# Mutational analysis of a nanobody designed against an acyl carrier protein

The target was an acyl carrier protein from an unclassified Streptomyces. Proteins of this family carry growing acyl chains during fatty acid and polyketide synthesis. The site comprised a loop rich in glycine and acidic residues, together with neighbouring helices.

Target sequence: MSPMLNLLISTLTDHFGKTAGDFGPGTRLEELDIDSIAMLELLTILEDEHDLRMPDDITALKGNPTLSEAADFLDSLQPSVVPPTAVSKADAV

Starting nanobody sequence: QVQLQESGGGLVQPGGSLRLSCAASGSSVSSYEMGWYRQPPGKQREWVATIDTDGKLYYADSVKGRFAISRDNAKNTVYLQMNDLKPEDTAVYYCNALIGKEISWGQGTQVTVSS

Co-folded model of the target and the binder:
């Protein structure tokens, strides 16, 4: 359940100059000084570097969530995966 | 202001185990998001594990399944149980306490995993 959280943390340290330990899973986006432009850039990096499905509407991210809450939201947007032996495909287009 | 002190580091062979302790004074650990971080030789400090104020646990992918963070409120201490240690786990380990923008750090404890 934390693959997205790991990606958010690493992207913040690698691309946005944040320092490990100055923030954590319970840190709110407002506390990180991430504005709308930086948020779109972060989502673009996640989509491009990790081939992830990103939201067309960032309203849920504007509610000042924690990093863990943002990670849960973004994870909820990824396609469902069923075990390979059960069903060949479960996602909807 | 919470004050933190790590202990329990040392030299261990690959596959071995250690338990780190982060003892707090001045405030209760239950009021903070408590985390473990490590700085490998010549590298930047990296996140290891977190226990939040609700007791929810978070782990870096590199340690998930091998490390366990826990909190003992009666002893005002946070622990990091480290199992199946590997040479790449060699680092100075730090605990921290976060509340809002306030950050408190310990002094660190050395863990060395070597044949």
């Amino acid at each position: 359940m934390s693959p997205m959280l790991n990606l958010l943390i690493s992207t913040l340290t690698d691309h946005f100059g944040k320092t490990a330990g100055d923030f954590g899973p319970g840190t709110r986006l407002e506390e990180l000084d991430i504005d709308s432009i930086a948020m779109l850039e972060l989502l673009t990096i996640l989509e491009d570097e990790h081939d992830l499905r990103m939201p067309d509407d960032i309203t849920a991210l504007k509610g000042n969530p924690t990093l863990s809450e943002a990670a849960d939201f973004l994870d909820s947007l990824q396609p469902s995966v069923v075990p390979p032996t059960a069903v060949s495909k479960a996602d909807a287009v | 202001q919470v004050q933190l002190q790590e202990s329990g580091g040392g030299l261990v062979q690959p596959g071995g185990s250690l338990r780190l302790s982060c003892a707090a004074s001045g405030s209760s650990v239950s009021s903070y998001e408590m985390g473990w971080y490590r700085q490998p030789p010549g590298k930047q400090r990296e996140w290891v594990a977190t226990i939040d104020t609700d007791g929810k646990l978070y782990y870096a992918d590199s340690v998930k399944g091998r490390f366990a963070i826990s909190r003992d409120n009666a002893k005002n201490t946070v622990y990091l149980q480290m199992n199946d240690l590997k040479p790449e786990d060699t680092a100075v380990y730090y605990c921290n306490a976060l509340i809002g923008k306030e950050i408190s750090w310990g002094q660190g404890t050395q863990v060395t995993v070597s044949s």

All complexes were modelled, and every binding outcome was predicted from them rather than measured. Residues are numbered sequentially along each chain, without an antibody numbering scheme.

In the starting model, binder residues Glu33, Tyr37, Arg45 and Asn96 hydrogen-bonded to the target's loop backbone at Gly26, Phe23, Ala20 and Gly21, respectively. Nearby, binder Trp47 lay against target Leu5 and Ile9, and binder Asp61 engaged target Asn6.

## 1. Binder positions 50 and 59

For threonine 50 to methionine with tyrosine 59 to glutamate, the predicted binding verdict was strongly unfavorable relative to the start. In CDR2, Thr50 had rested on target Pro25, and the Tyr59 backbone had hydrogen-bonded to target Asn6. The mutant could not be placed reliably, and the two effects could not be separated.

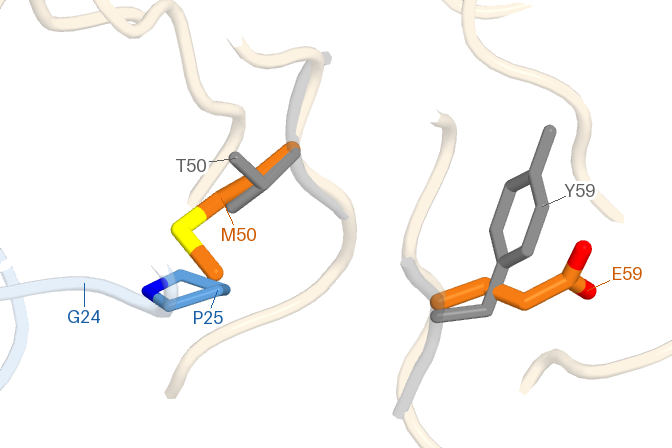
Threonine 50 to methionine and tyrosine 59 to glutamate, overlaid on the earlier pose, with old side chains gray, new ones orange, and target Gly24 and Pro25 blue. Dashes in these pictures mark polar contacts in a single prediction; the description keeps to bonds found in a majority of the models.

## 2. Binder position 58

Tyrosine 58 to tryptophan yielded a binder predicted to grip far less firmly than the running best. Tyr58 had contacted target Leu5, Pro25 and Ser68. The larger indole may not have fitted there, although the modelled complex was too uncertain to show this.

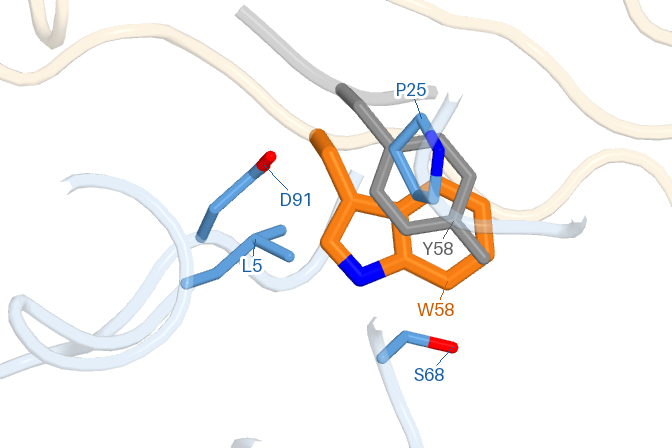
Tyrosine 58 to tryptophan, with target Leu5, Pro25 and Ser68.

## 3. Binder positions 98 and 103

With leucine 98 to phenylalanine and isoleucine 103 to threonine, the predicted grip was much looser than before. These CDR3 residues had lain against target Phe23 and Asp22, respectively. One mutation added a rigid ring and the other removed nonpolar surface, but no dependable structure showed which mattered.

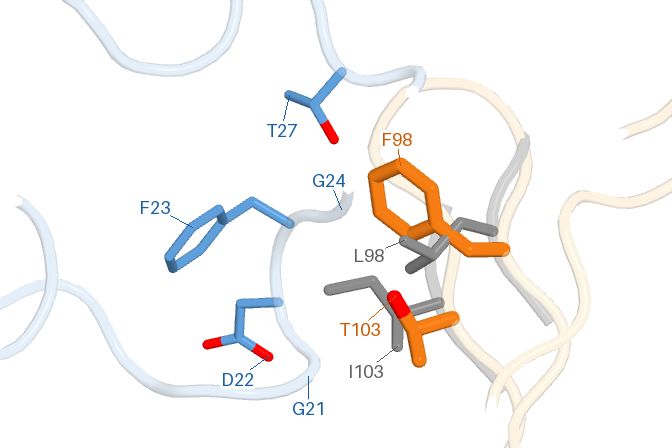
Leucine 98 to phenylalanine and isoleucine 103 to threonine, with target Asp22 and Phe23.

## 4. Binder positions 59 and 96

Tyrosine 59 to threonine with asparagine 96 to methionine merited a look because it severely impaired predicted binding. Methionine could not reproduce the side-chain hydrogen bond from Asn96 to target Gly21, whereas position 59 had bonded to target Asn6 through its backbone. Position 96 was thus the likelier cause, though neither mutation was tested alone and the new contacts were unresolved.

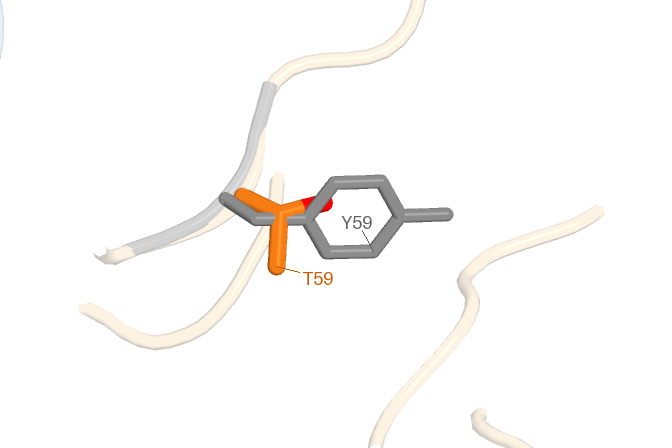
Tyrosine 59 to threonine, overlaid on the earlier pose.

## 5. Binder positions 50 and 58

Threonine 50 to serine and tyrosine 58 to serine, applied together, yielded a far looser predicted binder with no well-defined placement. Both original residues had touched target Pro25, so shortening them plausibly left its nonpolar ring uncovered.

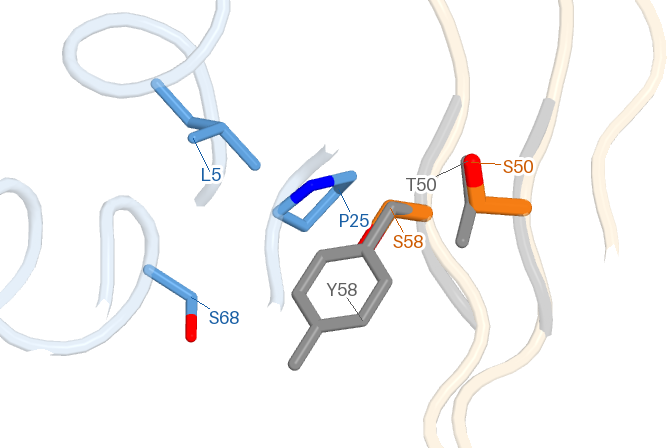
Threonine 50 to serine and tyrosine 58 to serine, overlaid near target Leu5, Pro25 and Ser68.

## 6. Binder position 33

For glutamate 33 to tyrosine, the computed verdict was strongly unfavorable. Glu33, in CDR1, had lain along target Gly24 and Pro25 and hydrogen-bonded to the Gly26 backbone. A bulky phenol probably could not match the carboxylate's geometry, and no credible complex emerged.

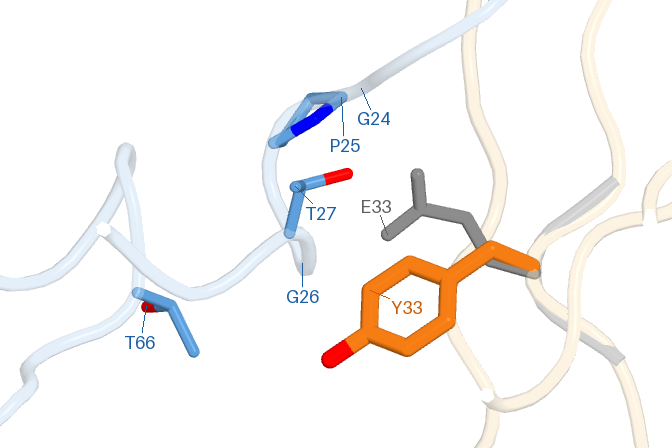
Glutamate 33 to tyrosine, overlaid near target Gly24, Pro25 and Gly26.

## 7. Binder position 33

Glutamate 33 to threonine produced a binder expected to hold the target far less firmly than the running best. Its placement was uncertain, but threonine was probably too short to reach target Gly26. Losses with both large and small replacements pointed to the hydrogen bond rather than size alone.

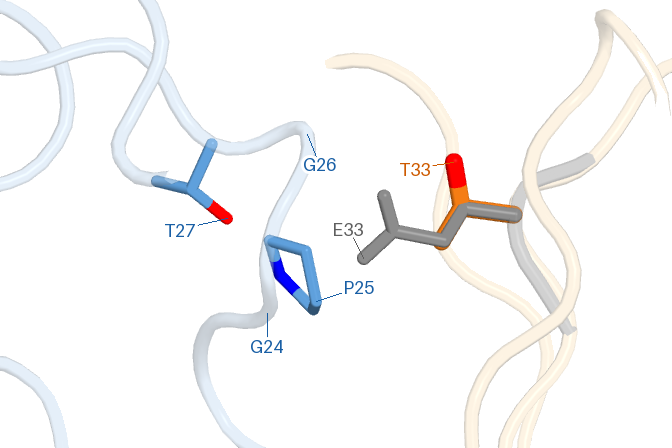
Glutamate 33 to threonine, overlaid near target Gly24, Pro25 and Gly26.

## 8. Binder positions 33 and 58

With glutamate 33 to arginine and tyrosine 58 to asparagine, the modelled grip was much looser than before. The pair replaced the hydrogen-bond acceptor facing target Gly26 with a donor and removed the ring beside target Leu5 and Pro25. Either change could have contributed, and the new contacts remained unknown.

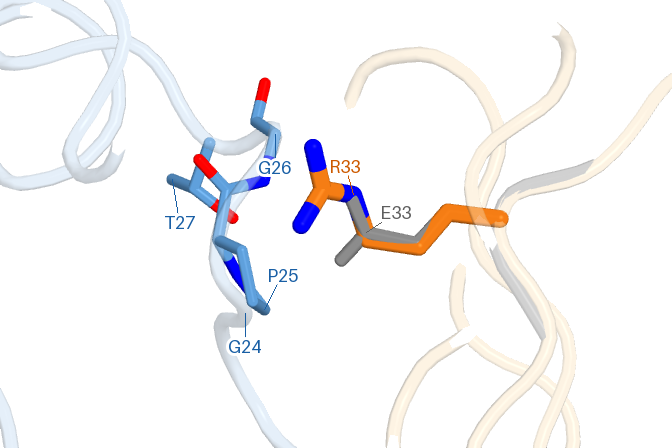
Glutamate 33 to arginine, overlaid near target Gly24, Pro25 and Gly26.

## 9. Binder position 98

Leucine 98 to lysine merited a look because it improved predicted binding. Like leucine, Lys98 rested against target Phe23, presumably through its methylene chain, so the contacts did not explain the gain. Its positive charge may have complemented the acidic site. This mutant became the running best, and Lys98 was carried forward.

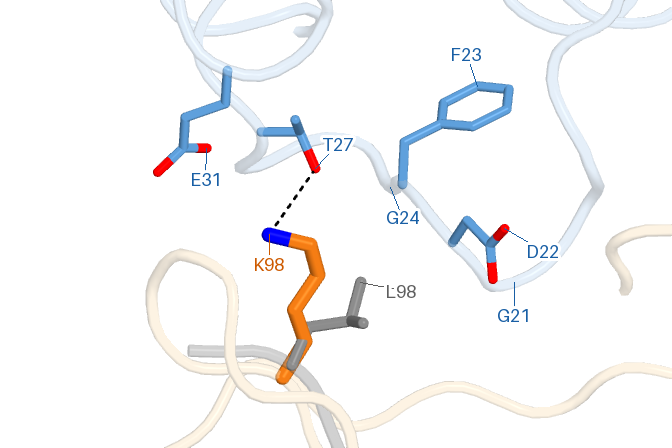
Leucine 98 to lysine, with target Asp22, Phe23 and Glu31.

## 10. Binder positions 56 and 58

Lysine 56 to tyrosine and tyrosine 58 to glycine, applied to this binder, gave far looser predicted binding and no trustworthy complex. Lys56 had only grazed target Asp72, while Tyr58 had covered target Leu5, Pro25 and Ser68. Losing that entire side chain seemed the greater disruption, but its effect was not isolated.

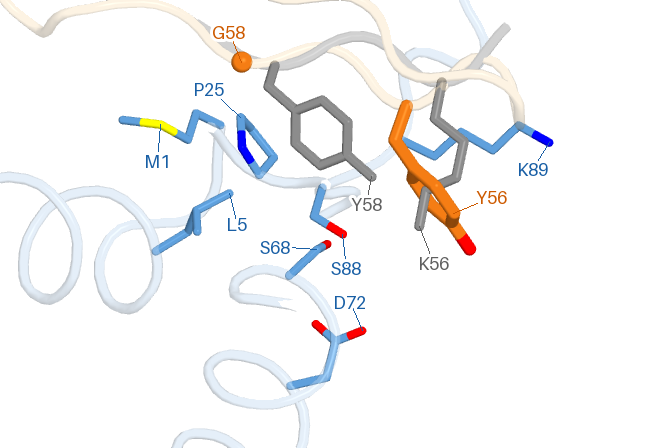
Lysine 56 to tyrosine and tyrosine 58 to glycine, with target Leu5, Pro25, Ser68 and Asp72.

## 11. Binder position 58

For tyrosine 58 to glutamine, the predicted verdict was about neutral. Gln58 kept contact with target Leu5, gave up Pro25 and hydrogen-bonded to Ser68. Elsewhere, binder Trp47 reached target Pro25, binder Lys56 bonded to target Ser68, and binder Arg45 formed a salt bridge with target Asp22, while binder Glu33 left target Gly24. Gains and losses apparently balanced, and the running best was unchanged.

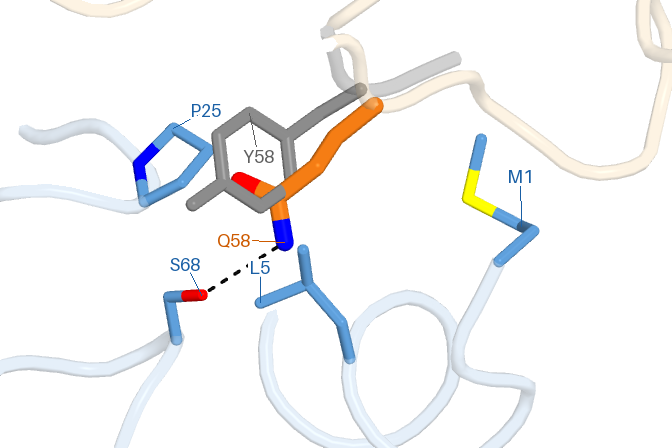
Tyrosine 58 to glutamine, with target Leu5, Pro25 and Ser68.

## 12. Binder position 50

Threonine 50 to arginine yielded a binder predicted to grip far less firmly than the running best. The space where compact Thr50 met target Pro25 probably could not accommodate a long, charged side chain, although no reliable model was obtained.

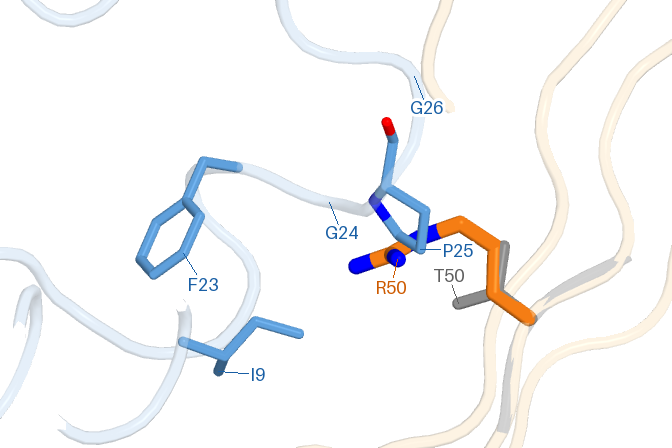
Threonine 50 to arginine, overlaid near target Ile9, Phe23 and Pro25.

## 13. Binder position 103

With isoleucine 103 to tryptophan, the computed grip was looser than before. Trp103 retained contact with target Asp22 and added Phe23. However, binder Arg45 shifted its hydrogen bonding from target Ala20 to Gly21, binder Tyr37 lost target Ala20, and binder Glu33 lost target Gly24. The larger ring appeared to gain local contact at the expense of the overall fit.

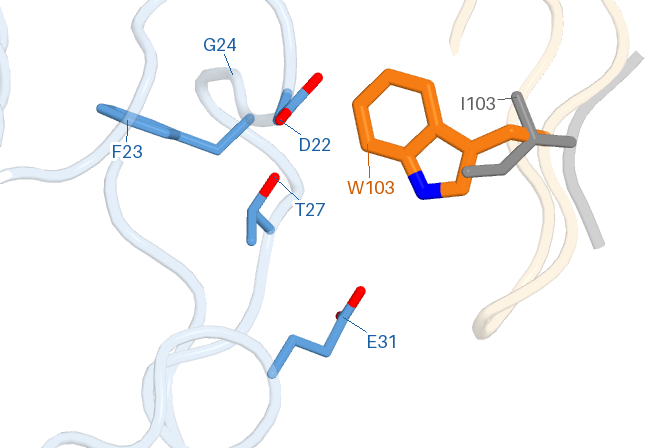
Isoleucine 103 to tryptophan, with the old binder overlaid on the new pose near target Asp22 and Phe23.

## 14. Binder positions 50 and 101

Threonine 50 to methionine with lysine 101 to arginine deserved attention because it greatly weakened predicted binding. Thr50 had touched target Pro25, and Lys101, in CDR3, had touched target Glu31. Neither replacement could be located with confidence. Met50 had also appeared in mutant 1, casting suspicion on it without isolating its effect.

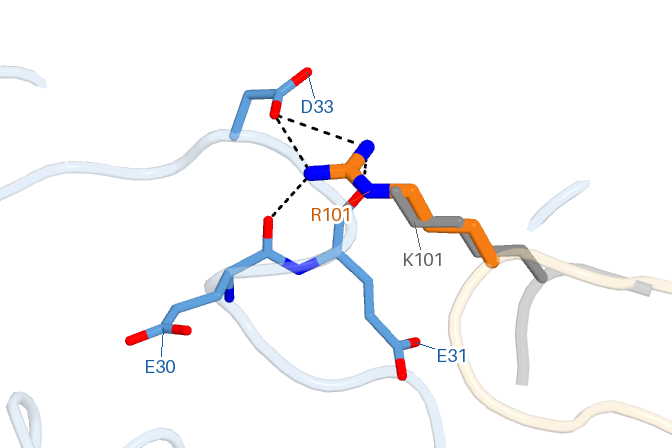
Lysine 101 to arginine, with target Glu30, Glu31 and Asp33.

## 15. Binder positions 33 and 96

Glutamate 33 to serine and asparagine 96 to threonine, applied together, yielded a much looser predicted binder of uncertain orientation. Both replacements were polar, but they may have been too short to preserve the hydrogen bonds to the target backbone at Gly26 and Gly21.

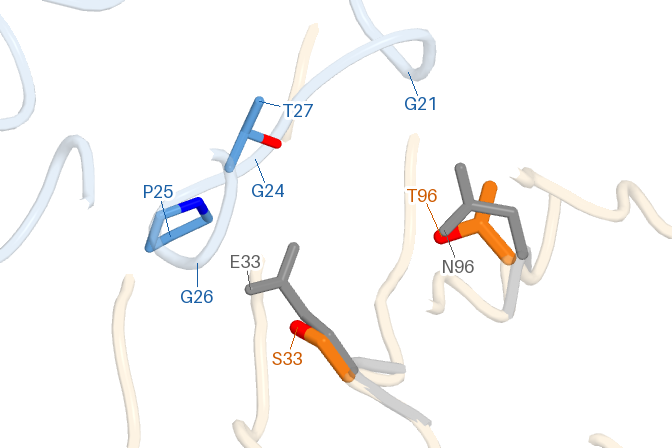
Glutamate 33 to serine and asparagine 96 to threonine, overlaid near target Gly21 and Gly26.

## 16. Binder positions 58 and 101

For tyrosine 58 to glutamine with lysine 101 to arginine, the predicted verdict was favorable. Arg101 kept lysine's contact with target Glu31 and added a hydrogen bond to the target's Glu30 backbone and a salt bridge with its Asp33. Gln58 again touched target Leu5 and bonded to Ser68. Binder Arg45 paired with target Asp22, binder Trp47 gained contact with target Leu5 and Pro25, and binder Glu33 left target Gly24.

Because Gln58 alone had been neutral, the gain was attributable to Arg101, at least alongside Gln58. Its broad guanidinium group probably suited this acidic patch by donating hydrogen bonds in several directions. Both mutations were carried forward in the new running best.

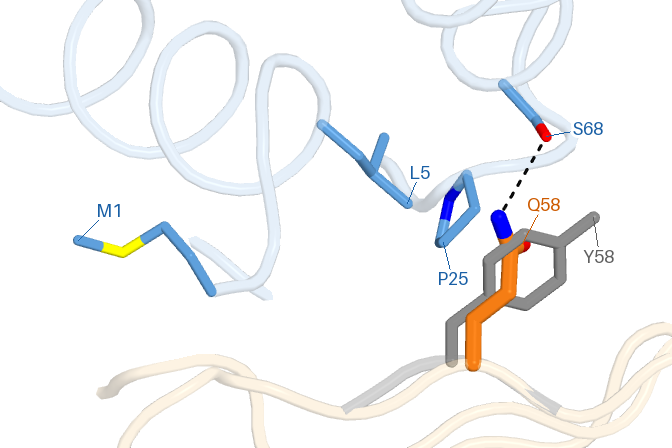
Tyrosine 58 to glutamine, with target Leu5, Pro25 and Ser68.

## 17. Binder position 101

Arginine 101 to tyrosine gave a binder predicted to grip far less firmly than the running best. No convincing complex resulted, but an uncharged ring could not have kept the salt bridge with target Asp33, consistent with a preference for positive charge beside target Glu30 and Glu31.

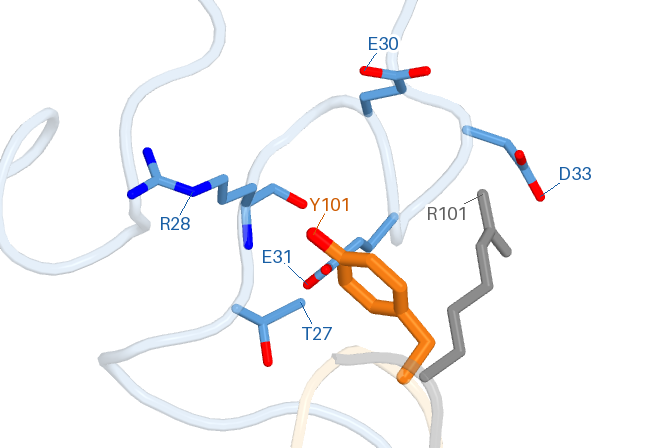
Arginine 101 to tyrosine, overlaid near target Glu30, Glu31 and Asp33.

## The final design and the target's preferences

The best design overall was mutant 16, combining tyrosine 58 to glutamine, leucine 98 to lysine and lysine 101 to arginine. It was predicted to bind far better than the start, with moderate confidence in its modelled interface.

Final sequence: QVQLQESGGGLVQPGGSLRLSCAASGSSVSSYEMGWYRQPPGKQREWVATIDTDGKLQYADSVKGRFAISRDNAKNTVYLQMNDLKPEDTAVYYCNAKIGREISWGQGTQVTVSS

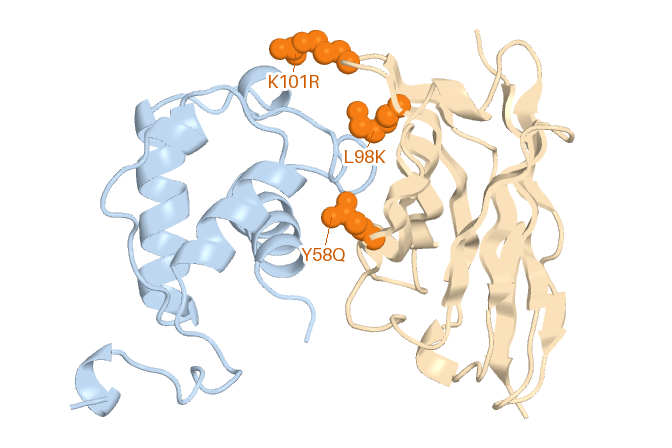
The final complex, with the target pale blue, the binder pale orange and the mutated side chains as orange spheres.

The predictions favored a binder that hydrogen-bonded to the target's loop backbone through Glu33, Tyr37, Arg45 and Asn96, while Trp47 covered target Leu5, Ile9 and Pro25. Glu33 had the clearest support, since Asn96 was changed only in pairs and the framework residues were never varied. The models also preferred compact threonine at binder position 50, tyrosine or glutamine at 58, and isoleucine at 103. In CDR3, they favored long, positively charged side chains: lysine at 98 against target Phe23, and arginine at 101 against target Glu30, Glu31 and Asp33.

The predictions argued against replacing binder Glu33, lengthening the side chain at 50, or placing tryptophan at 58 or 103 or tyrosine at 101. Small residues at 58 were also disfavored, although that evidence came only from double mutants.